Designing a nanobody against a Haliotis glutaredoxin-3-like protein

The target is a glutaredoxin-3-like protein from Haliotis, possibly a single domain of it: MAPGGLCGRTGSNSHRTGIIKAMFPRLKQLVKKATVMLFMKGQPDAPRCGFSKTTVAILGETGVKYDTFDILSDNEVRQGLKTFSNWPTYPQLYVNGELIGGLDIIKELKESGELESTLKGDN

The starting nanobody, numbered sequentially along its chain, is: EVQLVESGGGVVQPGGSLRLSCVASRIDISGRIMAWYRQTPGNQRDWLATIWSETNIRYADSVKGRFTVSRDNAKNTVYLQMNSLRPEDTALYYCRDHQQDYWGQGTLVTVSS

Structure prediction before any mutation:
Amino acid sequence: MAPGGLCGRTGSNSHRTGIIKAMFPRLKQLVKKATVMLFMKGQPDAPRCGFSKTTVAILGETGVKYDTFDILSDNEVRQGLKTFSNWPTYPQLYVNGELIGGLDIIKELKESGELESTLKGDN
Amino acid sequence: EVQLVESGGGVVQPGGSLRLSCVASRIDISGRIMAWYRQTPGNQRDWLATIWSETNIRYADSVKGRFTVSRDNAKNTVYLQMNSLRPEDTALYYCRDHQQDYWGQGTLVTVSS
């Protein structure tokens, strides 16, 4: 099943490529701000999208510590990460600065029992 | 228009092997998160494996040890090597690009004696 309808549109909205590329040094730091870094709509105690809410619930079940960034608070980060990671939707989960994916991949990892090891950076 | 085209399906006996291919056009799969799924009639698609990189591949428990995903960027192709096939592996097999949520049309694998 393809997620993406409830929390906004995937798409190729027009972007200022030069402005987005100037954001890359900041975006590199943000995705590495914590070992597990979740870019979401809202905050863990007040998610603003069903996909983000479900993601927080799944991550919470693992007990693994993570940090978040509310992309609704910064539209340049919101638009920039789509280009930076070539990933058009939120939430976006990063481990050790590398994109793992969104809710669909997180659910698949949970179902297979691979989620906790993935969050810890284990292969 | 972006296309993912699966091939390599067929009829095979239990214990046999098949290699599926997923050839992409109009996107470059290098560095993309690619995945394989399968579906039996009346059921949701089951996740099988996801490849982030040559050193970061994850498998569902049901296929771990029997299936192997690889990628050939020069041919813009993702492979699924399926070994020790069982009747329950009979399904329509799909390739997926997670970045833009593209799916192929599928290739049929039938495992029966």

All structures and binding effects described here are computed, not measured.

The first variant changes the nanobody's CDR3 loop: Q to N at position 99 and D to L at position 101. Q99 rests against target N86 and W87, while D101 has no stable target contact. Predicted binding is much weaker, so the starting design remains the template, the sequence that is mutated until a variant improves on it. No reliable binding pose emerges to show which mutation is responsible.

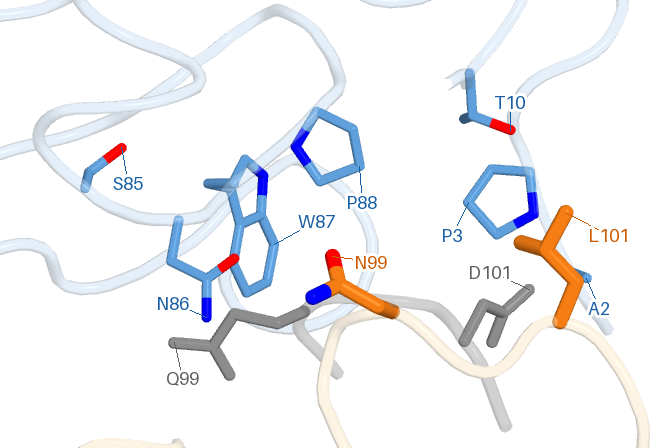
Q to N at position 99 and D to L at position 101 are overlaid on the template pose, with old side chains gray, new ones orange and target residues, including N86 and W87, blue. Throughout, dashed lines are the polar contacts of just the one model drawn; the discussion ignores those that don't recur across predictions.

Next come W to V at position 52, in CDR2, and Q to E at position 99. W52 lies against target I100 and I105 and hydrogen-bonds to the I100 backbone, while Q99 meets target N86 and W87. The pair is predicted to weaken binding greatly. The pose is uncertain, but valine can supply neither the broad ring nor its hydrogen bond.

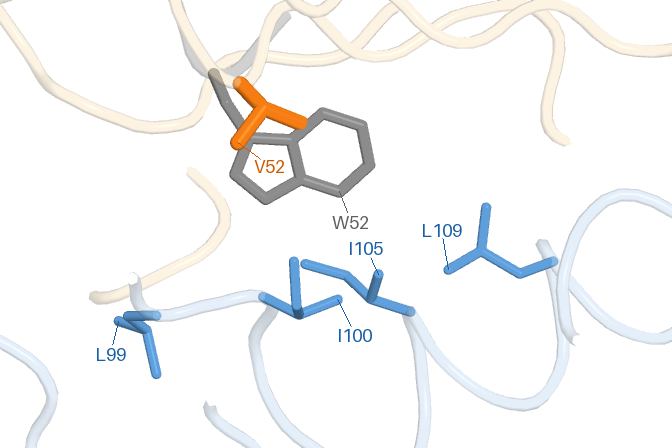
W to V at position 52 is overlaid near target I100 and I105.

W to M at position 52 is paired with H to F at position 98. W52 covers target I100 and I105, and H98 touches target W87 and I105. This is predicted to be very damaging, leaving no dependable pose. Both replacements lack a side-chain hydrogen-bond donor, so hydrophobicity alone may be insufficient.

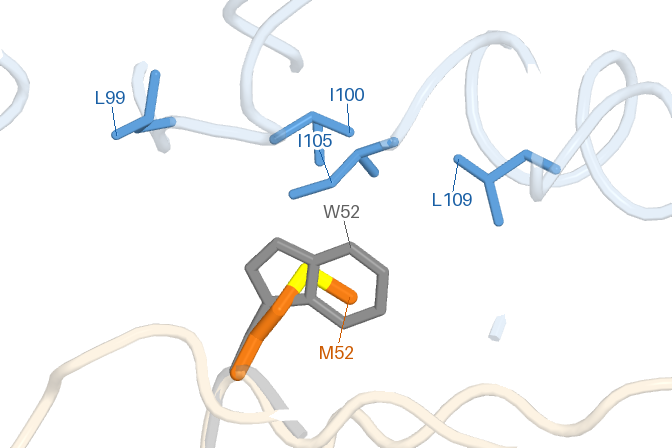
W to M at position 52 is overlaid near target I100 and I105.

Another variant combines I to V at position 33, in CDR1, with R to S at position 58, in CDR2. I33 contacts target W87, L99 and I105. R58 touches target L109, forms a salt bridge with E114 and hydrogen-bonds to S117, T118 and the D122 backbone. Predicted binding is far weaker. The complex is poorly defined, though serine is probably too short to reach arginine's partners.

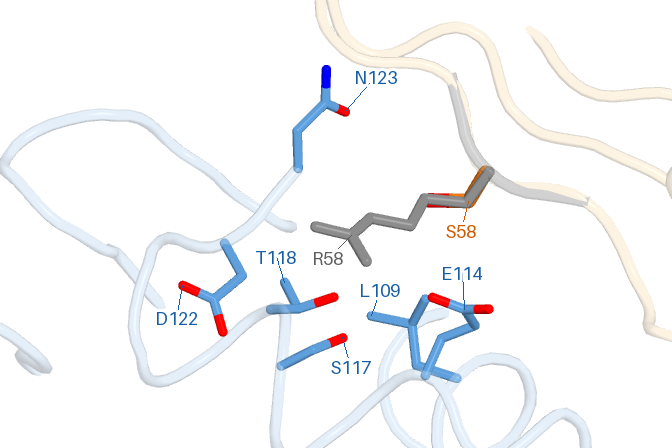
R to S at position 58 is overlaid near target E114, T118 and D122.

N to Y at position 56 accompanies R to Y at position 58. N56 only grazes target N123, whereas R58 pairs with target E114. These mutations are predicted to weaken binding severely. No trustworthy pose results, and the lost positive charge and added bulk are both plausible causes.

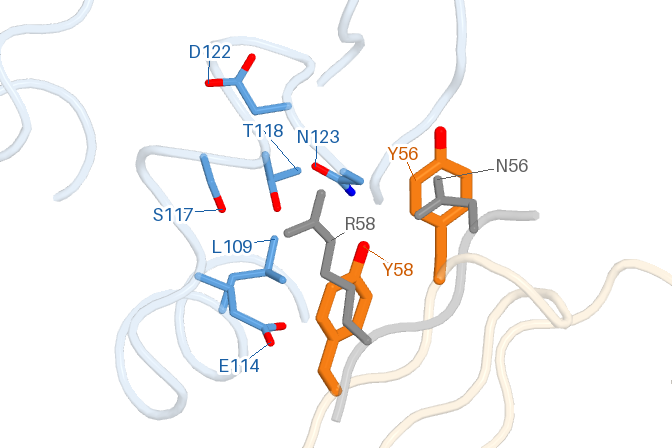
N to Y at position 56 and R to Y at position 58 appear with target E114 and N123.

I to L at position 33 comes with D to A at position 101. I33 sits against target W87, L99 and I105, and D101 lacks a steady partner. Predicted binding is much weaker, with no clear placement. Leucine's different branching may fit poorly, or aspartate may support the CDR3 loop.

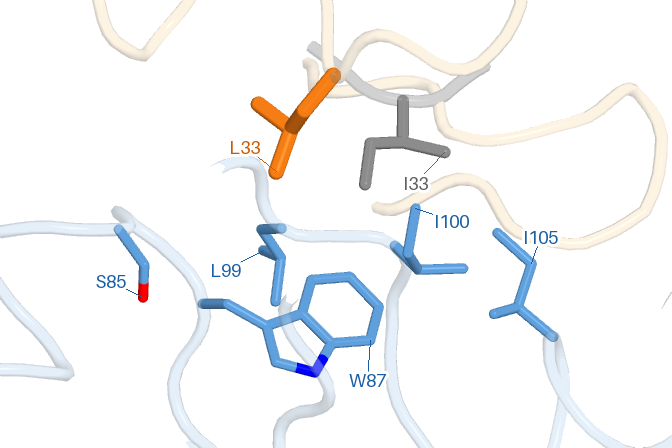
I to L at position 33 is shown with target W87, L99 and I105.

The next mutations are R to K at position 58 and Q to N at position 99. R58 reaches target residues including L109, E114 and T118, and Q99 leans on target N86 and W87. The pair is predicted to strengthen binding and enters the template. K58 keeps the E114 salt bridge but gives up hydrogen bonds to target S117 and T118. N99 stays against W87 and gains a hydrogen bond to the N86 backbone, which its shorter amide may reach more comfortably. N99 was also in the first variant, so suspicion there shifts toward L101.

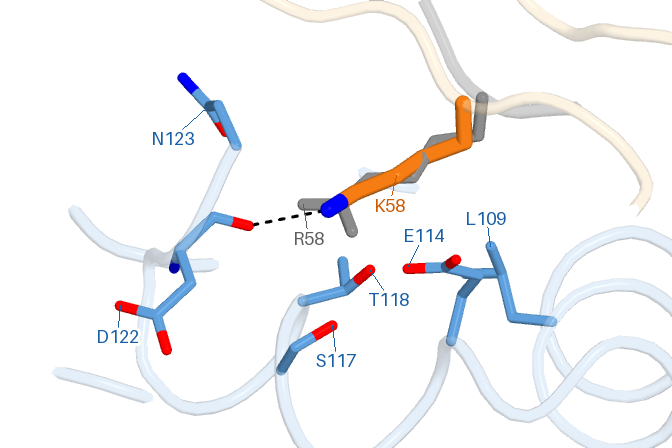
R to K at position 58 is shown with target L109, E114 and D122.

N to R at position 56 is tried with Q to E at position 100. In this template, N56 contacts target N123, and Q100 brushes target N86 and P88. Predicted binding is stronger, and both mutations are kept. R56 extends to target I100 and hydrogen-bonds to N123 and the D122 backbone, while binder E100 settles against target P88. Either gain could help secure the interface.

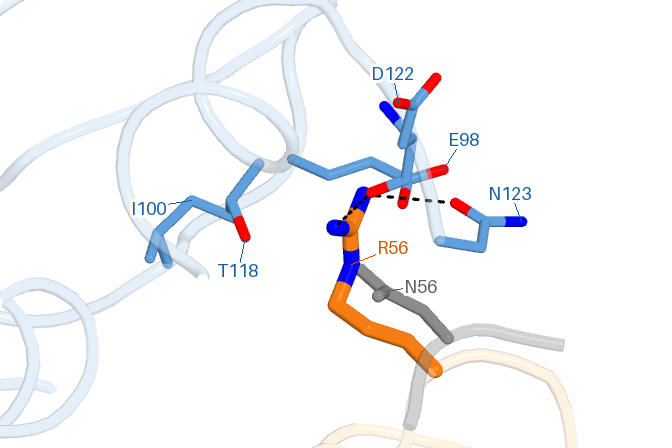
N to R at position 56 appears with target E98, I100 and N123.

The following variant has M to T at position 34, T to N at position 50 and T to V at position 55. M34 has no consistent target contact, T50 grazes target E108, and T55 grazes target N123. The combination is predicted to be advantageous and becomes the template. Binder N50 and H98 now hydrogen-bond to E108, and framework K64 to the target S112 backbone, although binder I33 and Y37 lose packing against target L99 and E108, respectively. T34 and V55 add no contacts, so better pairing with E108 is a plausible reason, though no mutation is isolated.

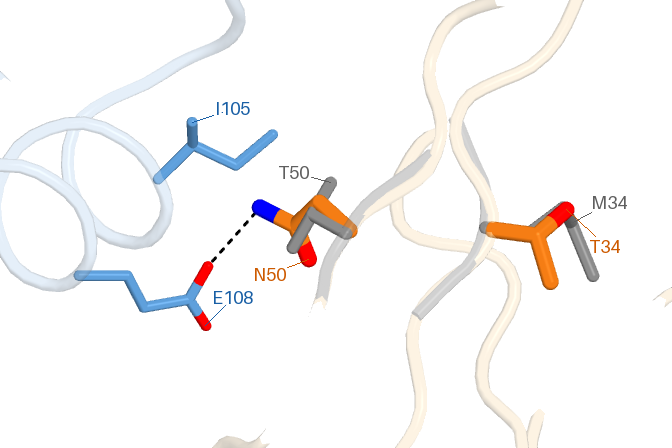
T to N at position 50 and M to T at position 34 appear with target I105 and E108.

I to L at position 33 now accompanies Y to W at position 102. I33 touches target W87 and I105, while Y102 has no regular partner. Predicted binding is far weaker, and the pose is unreliable. Both variants containing L33 fare badly, suggesting that isoleucine's shape matters.

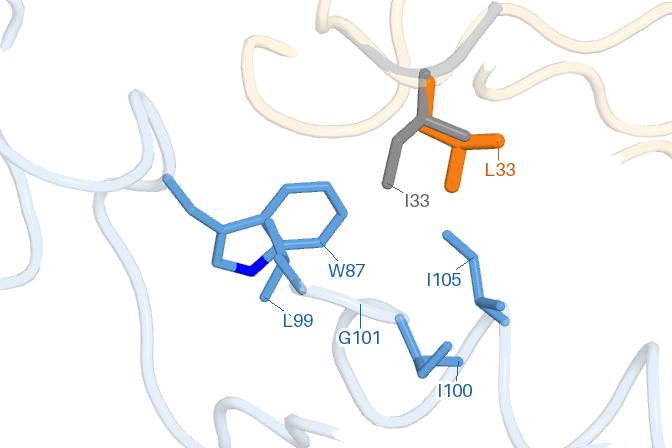
I to L at position 33 is overlaid near target W87 and I105.

Y to W at position 59 is combined with N to T at position 99. Y59 skims target S112, and N99 engages target W87 and the N86 backbone. The result is predicted to be very damaging. No convincing complex forms, but threonine may be unable to reproduce the amide's geometry.

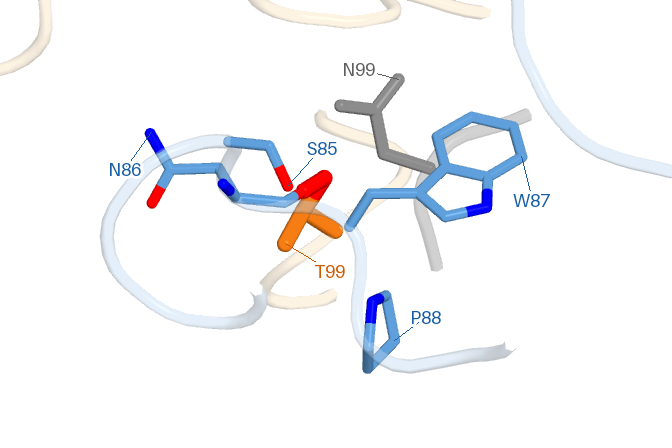
N to T at position 99 is shown with target N86 and W87.

Next are V to H at position 55, H to Y at position 98 and E to Q at position 100. V55 brushes target N123, H98 contacts target W87, I105 and E108, and E100 rests on target P88. Predicted binding is weaker. Y98 keeps histidine's partners and H55 remains marginal, but Q100 leaves P88 and binder K64 loses its bond to target S112. Those losses may matter more than the ring exchange.

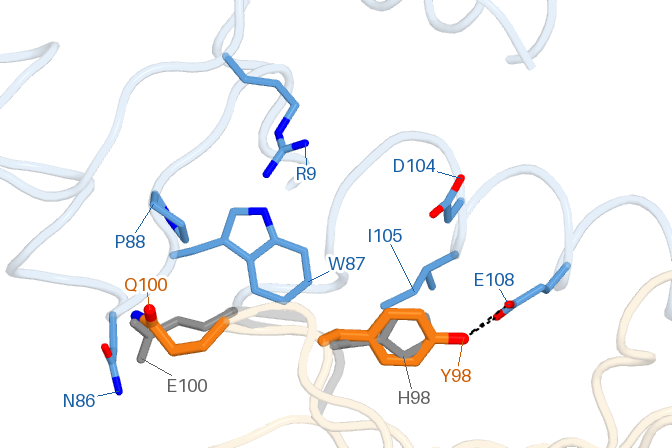
H to Y at position 98 and E to Q at position 100 appear with target W87, P88 and E108.

K to R at position 58 joins N to W at position 99 and D to E at position 101. K58 contacts target L109, E114 and N123, N99 meets target N86 and W87, and D101 has no fixed partner. Together they are predicted to weaken binding greatly, with no reliable pose. Since the starting design accommodates R58, the CDR3 mutations are likelier causes.

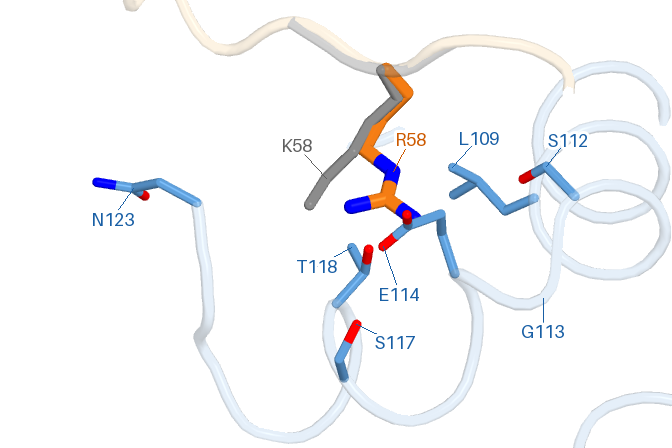
K to R at position 58 is overlaid near target L109 and E114.

R to K at position 56 is paired with N to Q at position 99. R56 now forms a salt bridge with target E98 besides contacting I100 and N123, and N99 bonds to the target N86 backbone. Predicted binding is much weaker. K56 retains only target N123 and Q99 only target W87, while binder E100 and K64 lose their links to target P88 and S112. With charge unchanged, side-chain length and shape seem to matter.

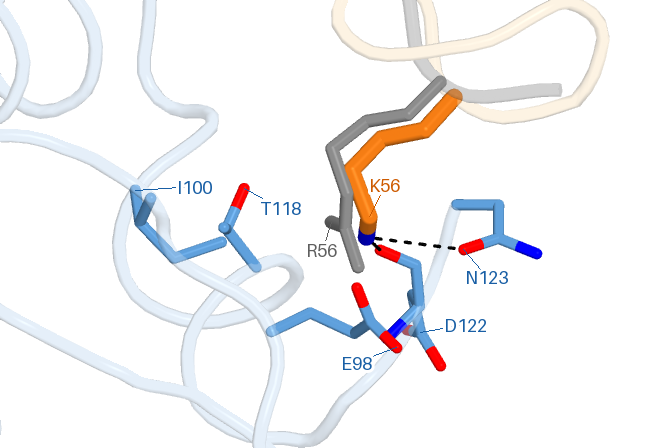
R to K at position 56 is shown with target E98, I100 and N123.

Another variant carries N to W at position 99 and D to Q at position 101. Of the old residues, only N99 steadily touches the target, at N86 and W87. The pair is predicted to be highly damaging. Its placement is uncertain, but tryptophan may be too large for this site.

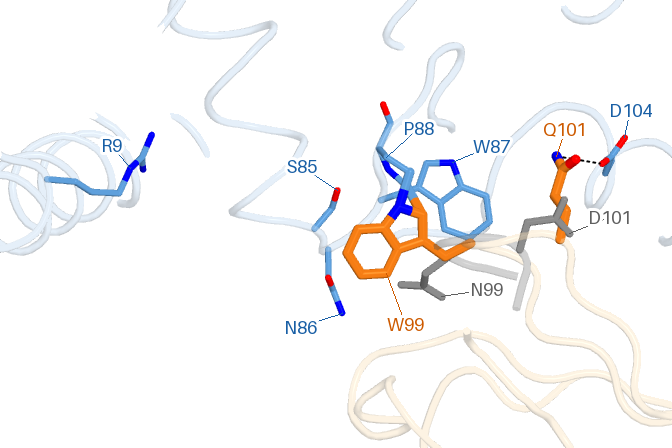
N to W at position 99 and D to Q at position 101 appear with target N86 and W87.

R to Q at position 56 comes with R to K at position 96, in CDR3. These arginines form salt bridges with target E98 and D104, respectively. Predicted binding is far weaker, without a credible pose. Glutamine cannot form a salt bridge, and lysine may not match arginine's reach.

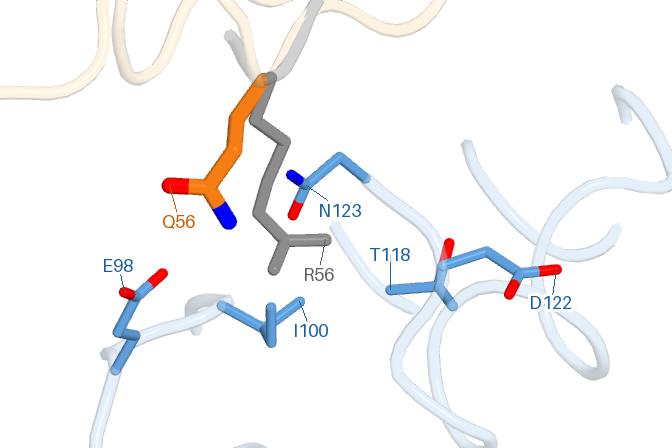
R to Q at position 56 is overlaid near target E98 and I100.

H to A at position 98 accompanies N to S at position 99. H98 touches target W87, I105 and E108, and N99 touches target N86 and W87. This is predicted to weaken binding sharply. S99 preserves asparagine's contacts, but A98 keeps only W87, and binder K64 loses its bond to target S112. Removal of the histidine ring is the likelier cause.

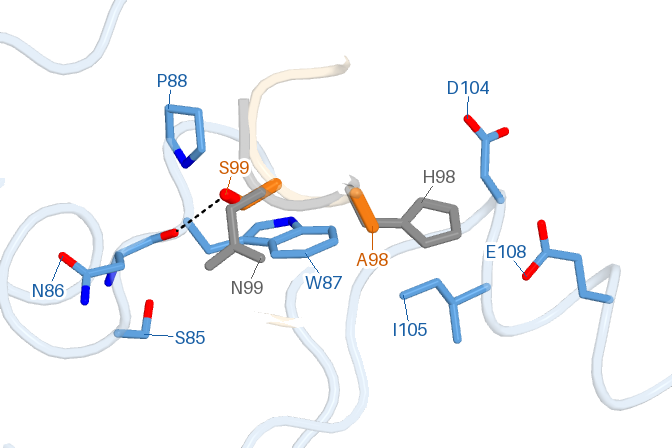
H to A at position 98 and N to S at position 99 appear with target W87, I105 and E108.

R to D at position 56 is combined with D to Y at position 101. R56 engages target E98, I100 and N123, while D101 makes no lasting contact. Predicted binding is much weaker. The pose is unresolved, though D56 could be repelled by target E98.

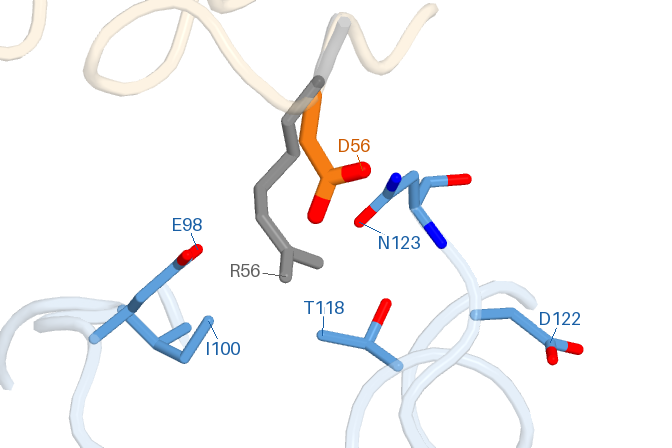
R to D at position 56 is overlaid near target E98 and N123.

The best design overall carries T34, N50, V55, R56, K58, N99 and E100. Its interface is modelled with confidence, and its predicted binding is much stronger than that of the starting nanobody.

Its sequence is: EVQLVESGGGVVQPGGSLRLSCVASRIDISGRITAWYRQTPGNQRDWLANIWSEVRIKYADSVKGRFTVSRDNAKNTVYLQMNSLRPEDTALYYCRDHNEDYWGQGTLVTVSS

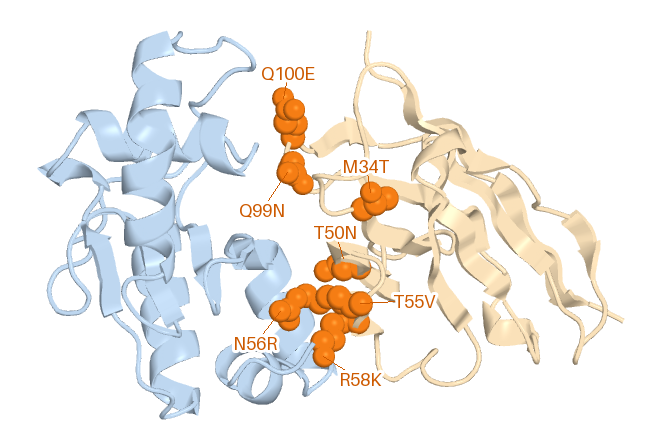
The final complex has the target in pale blue and the binder in pale orange, with side chains that differ from the start as orange spheres.

The predictions favor a binder that covers target W87, I100 and I105 with isoleucine at position 33, tryptophan at 52 and a hydrogen-bonding ring such as histidine at 98. Around this patch they favor positive side chains facing the target's acids: binder R56 with E98, R96 with D104, and K58 and K64 with E114. Target E108 takes hydrogen bonds from binder Y37, W47, N50 and H98. Along the target's loop, a compact polar residue such as binder N99 suits the N86 backbone, and binder E100 rests against P88.

The predictions disfavor shrinking binder positions 52 or 98, removing positive charge at 56 or 58, and placing a bulky residue at 99. Even conservative replacements of I33, R56 or R96 look risky. Every variant that replaces D101 also has much weaker predicted binding, which its contacts do not explain. Because the mutations always come in groups, each of these preferences remains an inference.